Interviewer: How does this starting minibinder sit on its target, shikimate kinase from a Flavobacteriales bacterium?

Starting design: LNDDKDDGKSNQSYITLMKIYFKIFKKLTAEGKDLEEVLYALERLMKFIKNRPVLEKEFGKEGKKLRKEVKKKIKEQQ

Target: MIYLIGYMGSGKTTIAAGLSNMLKLPYVDTDEEIQKKTNFTINEIFKKFDEIYFRKIEKEIFTNIKGNKIVSTGGGLPIYSDNMKYIKRNGISIYLKTPIQILHNRLKKSSDNRPLIQKVKKPDLKKFIKKQIKEREYFYKQASFILETKDLSKEEILRKIHSFICSR

Computed backbone of the complex, before any changes:
Amino acid sequence: MIYLIGYMGSGKTTIAAGLSNMLKLPYVDTDEEIQKKTNFTINEIFKKFDEIYFRKIEKEIFTNIKGNKIVSTGGGLPIYSDNMKYIKRNGISIYLKTPIQILHNRLKKSSDNRPLIQKVKKPDLKKFIKKQIKEREYFYKQASFILETKDLSKEEILRKIHSFICSR
Amino acid sequence: LNDDKDDGKSNQSYITLMKIYFKIFKKLTAEGKDLEEVLYALERLMKFIKNRPVLEKEFGKEGKKLRKEVKKKIKEQQ
């Protein structure tokens, strides 16, 4: 199993799709899988049931993904429910370490659909992202490969990940 | 839990979601994991179910049985 981890807006699903084409493996996005299996959006689950319930269902759906696949994980997934331990036991992981400015630019365009940031005021959003990444990096840095995406195109990112996977 | 009547979700969507949560809570209870958090979450879920006749019919007895089991396991761990 190949896991992509990193903060929301880091490009995990886009990179997962590209790797899927290169490796001829199916890819799964864990947040999309939760929405498919529950018929609720991530935002709806947070609003209706809160984060505790979301993390329980996230764990259940994540650990039921079977076979040799490329898995784009939700940004919080590695932090909760011993999921990073599960990732390390079940495959290779790549941390997409994307610059905070790029994350900020992407997230301010889509913040209304992301329950963890939708209520953060726009002037405070960059500072909030920086703080949250600092808190989460203990888990992200446990990845098999840490890839800093600064100044890299999608194609360069894919090539570097493919090279890492092939060298193992 | 937010009990807004006009949330645009069908009874079947809630039945699907409740089945998933009950499966999770039964698994955690059997493993003896997170029992106090499971009890807290289960009791809130049962309150939500009571306000919805279709869900109460489907899950009410199962919820009561599981709550007893969780409480019993909490007591055994003390």

Designer: Two binder helices cover a hydrophobic patch formed by the target's Phe40, Phe49, Tyr53 and Ile57, with the binder's N-terminal loop alongside. Salt bridges reach the target's Glu44, Lys48, Asp50, Lys56 and Glu60. Both the structures and the binding verdicts drawn from them are computed, not measured.

Interviewer: That design is our template, and each step edits the best binder so far. Any binding penalty from Tyr14→Met?

Designer: Yes, a large predicted penalty. In helix 1, the tyrosine rests against the target's Phe40 and Phe49, while methionine reaches only Phe40. A flexible chain seems a poor substitute for a broad ring here.

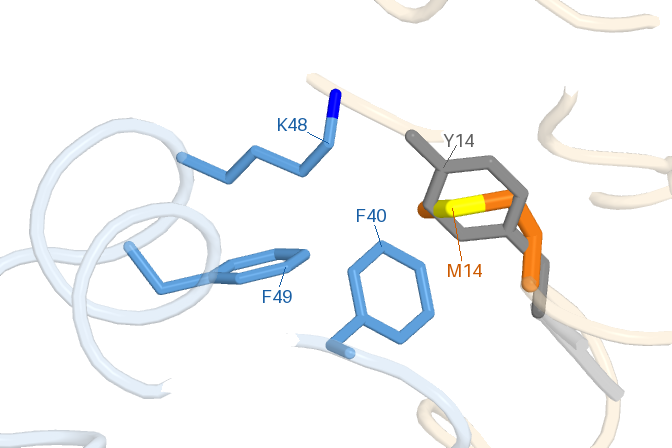
Tyr14→Met, with the old side chain gray, the new one orange, and the target's Phe40, Lys48 and Phe49 blue. The close-ups each come from a single predicted structure, whose polar contacts are dashed; the discussion ignores those that don't recur across predictions.

Interviewer: After Leu17→Tyr, how well does this binder bind?

Designer: Less well than before, the prediction says. This helix 1 leucine nestles among the target's Thr38, Phe40 and Phe49. Tyrosine keeps those neighbours and adds target Ile45, but binder Met18 loses Phe49. The bulkier ring may disturb the packing around it.

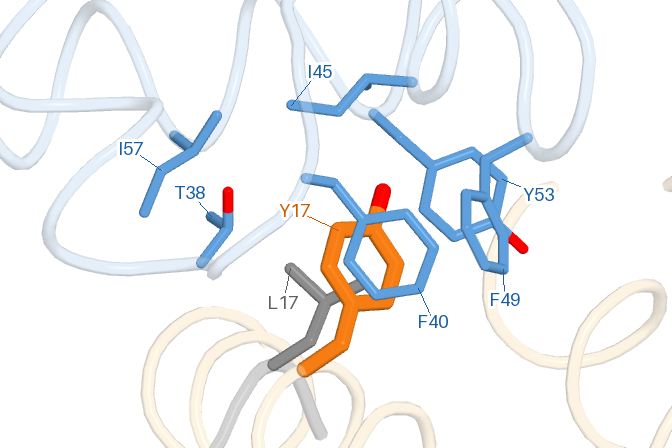
Leu17→Tyr among the target's Thr38, Phe40, Ile45 and Phe49.

Interviewer: Does Leu28→Glu compromise binding relative to the template?

Designer: No, it's a predicted improvement, and Glu28 joins the template. The helix 1 leucine only leans against the target's Lys56, whereas glutamate forms a salt bridge with it. Answering that charge plausibly explains the gain, though other contacts shift too. Binder Asp34 gives up its own bridge to Lys56, binder Leu17 reaches target Ile57, and binder Leu1 and Tyr14 leave target Phe49.

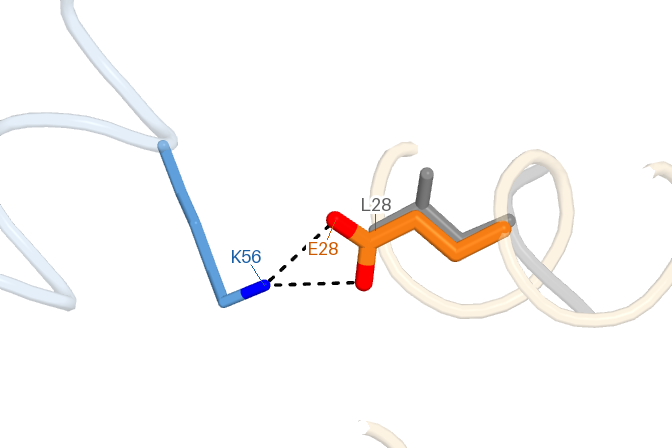
Leu28→Glu beside the target's Lys56.

Interviewer: Any binding penalty from Lys23→Ser?

Designer: None predicted, and no bonus either, so the lysine stays. Its salt bridge from helix 1 to the target's Glu60 gives way to a faint contact. Binder Lys27 also pairs with Glu60, which may cushion the loss.

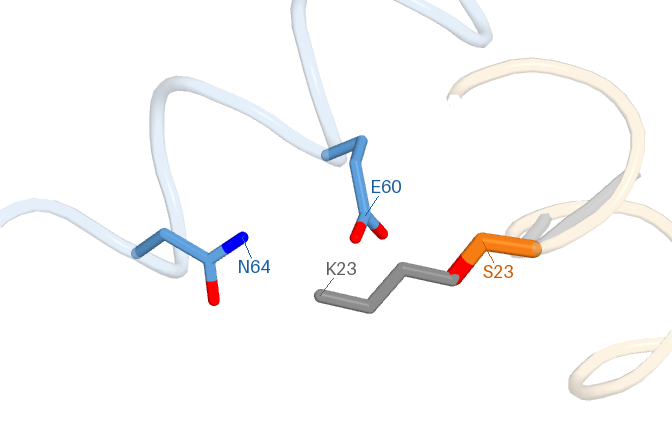
Lys23→Ser near the target's Glu60 and Asn64.

Interviewer: How well does the binder do after Tyr14→Phe?

Designer: It's expected to bind about as well as before, and the template keeps tyrosine. That tyrosine now touches the target's Phe40 and hydrogen-bonds to its Lys48. Phenylalanine lies against both without the hydrogen bond. Taken with the methionine result, this suggests the ring matters more than the hydroxyl.

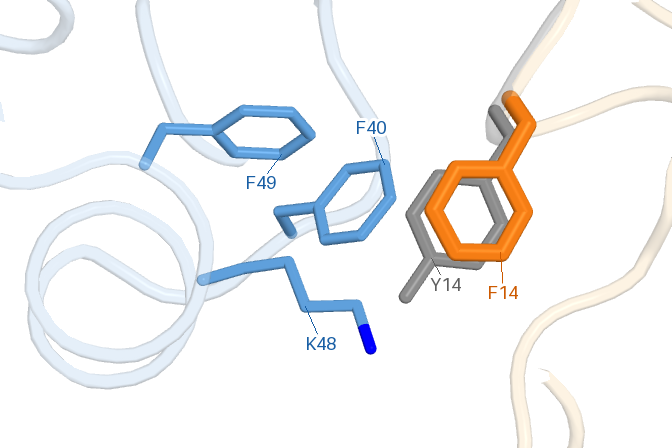
Tyr14→Phe with the target's Phe40, Lys48 and Phe49.

Interviewer: Does Met18→Phe compromise binding?

Designer: No, it's predicted to match the template, which retains Met18. Either side chain extends from helix 1 to the target's Phe49, so both hydrophobic shapes appear to serve.

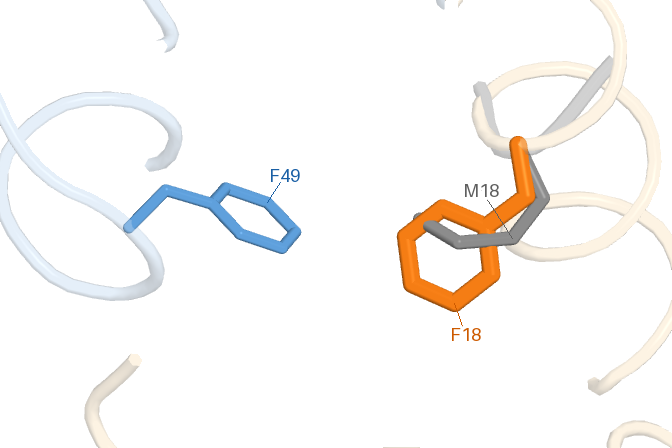
Met18→Phe beside the target's Phe49.

Interviewer: Any penalty from Met18→Glu?

Designer: Yes, a computed penalty. Glutamate trades the contact with the target's Phe49 for a hydrogen bond to its Tyr53. The shifts elsewhere are the same as with phenylalanine, so the likely cost is putting a charge where hydrophobic packing used to be.

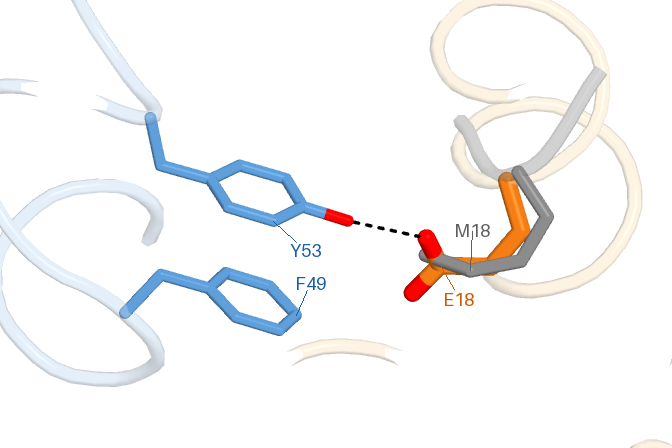
Met18→Glu with the target's Phe49 and Tyr53.

Interviewer: After Leu45→Phe, how well does it bind?

Designer: Less well than before, as modelled. From helix 2, leucine touches the target's Phe49 and Tyr53. Phenylalanine loses that packing, showing only a backbone hydrogen bond to Tyr53, and binder Phe48 also loses Phe49. The ring may be too bulky to settle there.

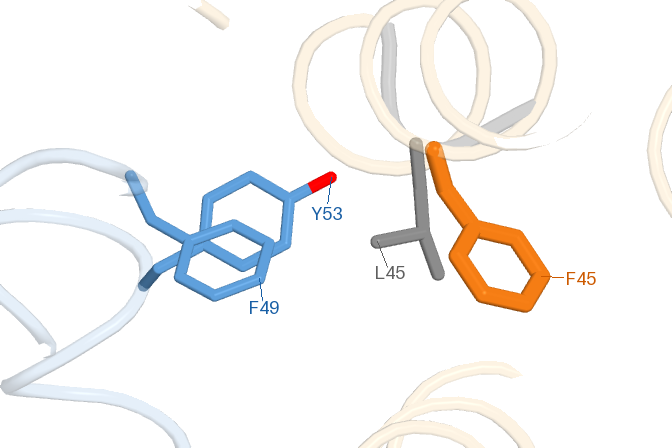
Leu45→Phe near the target's Phe49 and Tyr53.

Interviewer: Does Leu45→Val compromise binding?

Designer: Yes, the prediction is that it compromises it severely. Valine still meets the target's Tyr53 but no longer its Phe49, presumably because it is too short. With both a larger and a smaller residue faring worse, fit seems to matter beyond hydrophobicity. Leu45 stays.

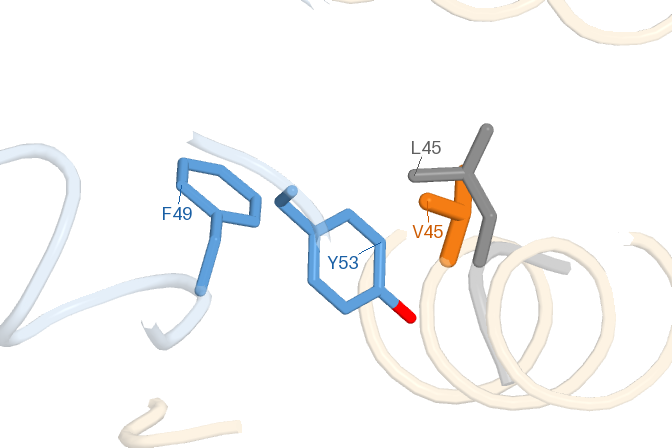
Leu45→Val with the target's Phe49 and Tyr53.

Interviewer: Any binding penalty from Leu17→Gln?

Designer: Yes, a heavy one is predicted. Glutamine remains against the target's Thr38, Phe40 and Phe49 but loses Ile57. An amide gives up favourable contacts with water when buried, and these largely nonpolar neighbours probably offer little in return.

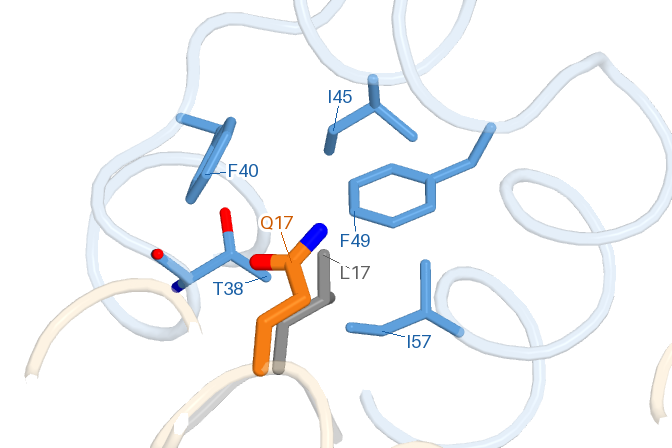
Leu17→Gln among the target's Thr38, Phe40, Phe49 and Ile57.

Interviewer: How well does it bind after Thr16→Lys?

Designer: About as well as before, by prediction, so Thr16 remains. The helix 1 threonine only grazes the target's Lys37, while lysine hydrogen-bonds to that residue's backbone. Such a bond at the rim may gain little over bonding to water.

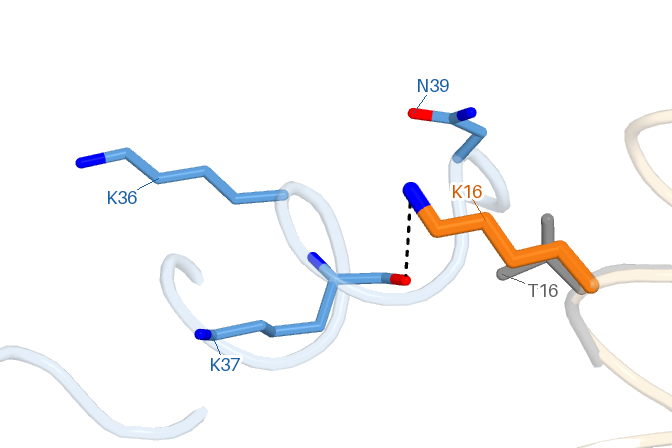
Thr16→Lys near the target's Lys36, Lys37 and Asn39.

Interviewer: Does Glu28→Asp compromise binding relative to the template?

Designer: Yes, modelled binding is weaker. Both acids form a salt bridge with the target's Lys56, so that contact alone doesn't explain it. Binder Leu17 does lose target Ile57, hinting that the shorter acid may need the helix to shift.

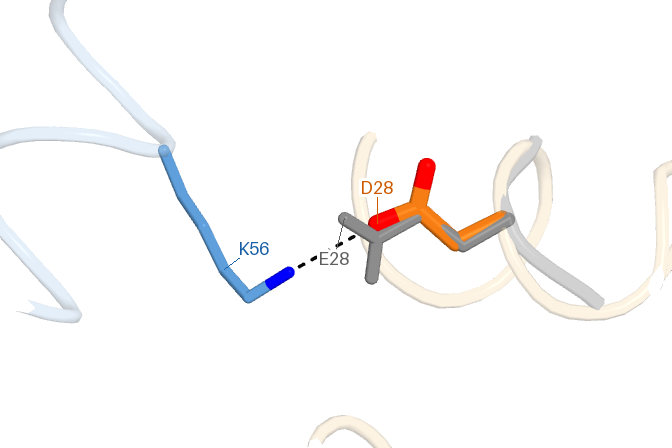
Glu28→Asp beside the target's Lys56.

Interviewer: Any binding penalty from Tyr21→Leu?

Designer: None; it's a predicted bonus, and Leu21 enters the template alongside Glu28. In helix 1, tyrosine lies against the target's Tyr53 and Ile57 and hydrogen-bonds to the Tyr53 backbone. Leucine drops the bond but keeps both neighbours. Meanwhile, binder Leu1 gains target Phe49 and Tyr53, and binder Asn2 makes a backbone hydrogen bond with target Lys48, though binder Ile20 loses Ile57. The smaller side chain may let the binder seat more snugly.

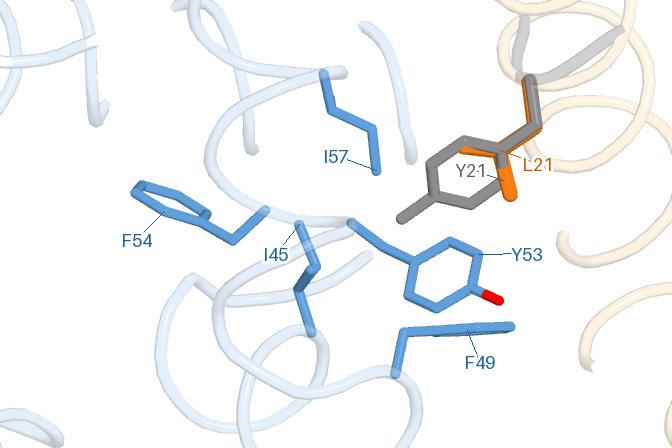
Tyr21→Leu among the target's Ile45, Phe49, Tyr53, Phe54 and Ile57.

Interviewer: After Leu17→Asn, how well does this binder bind?

Designer: Far less well, according to the prediction. Asparagine keeps the target's Thr38 and Phe40 and hydrogen-bonds to the Thr38 backbone, but it loses Phe49 and Ile57. As with glutamine, an amide seems ill suited to this hydrophobic site.

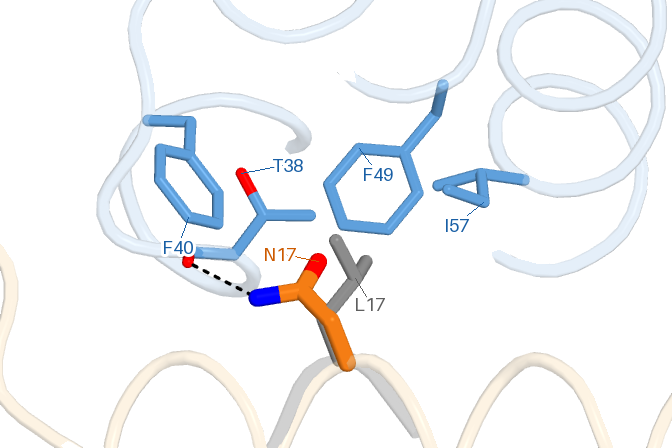
Leu17→Asn with the target's Thr38, Phe40, Phe49 and Ile57.

Interviewer: Does Leu1→Ile compromise binding?

Designer: No, computed binding matches the template, which keeps Leu1. From the N-terminal loop, both isomers touch the target's Phe49 and Tyr53. A chain end may easily absorb the difference in branching.

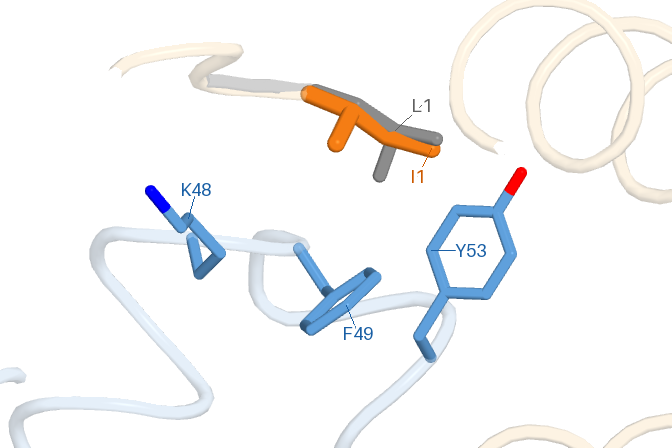
Leu1→Ile near the target's Lys48, Phe49 and Tyr53.

Interviewer: Which design comes out best overall?

Designer: The one carrying Leu28→Glu and Tyr21→Leu. It is predicted to bind far better than the start, and its interface is modelled with confidence.

Final design: LNDDKDDGKSNQSYITLMKILFKIFKKETAEGKDLEEVLYALERLMKFIKNRPVLEKEFGKEGKKLRKEVKKKIKEQQ

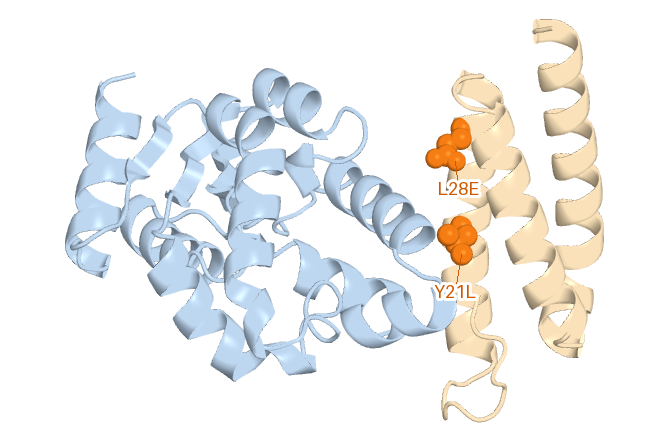
The final complex, with the target pale blue, the binder pale orange, and the binder's Leu21 and Glu28 side chains as orange spheres.

Interviewer: So what does this target want from a binder?

Designer: The predictions favour closely fitted hydrophobic side chains over the target's Phe40, Phe49, Tyr53 and Ile57. On the binder, that means leucines at 17, 21 and 45, an aromatic ring at 14, and methionine or phenylalanine at 18. At the edge, they favour glutamate at 28, over leucine or aspartate, to meet the target's Lys56. Binder positions 1, 16 and 23 tolerate the edits tried.

They argue against amides or tyrosine at 17, methionine at 14, an acid at 18, and either valine or phenylalanine at 45. On this patch, a new hydrogen bond is not predicted to make up for lost hydrophobic contact.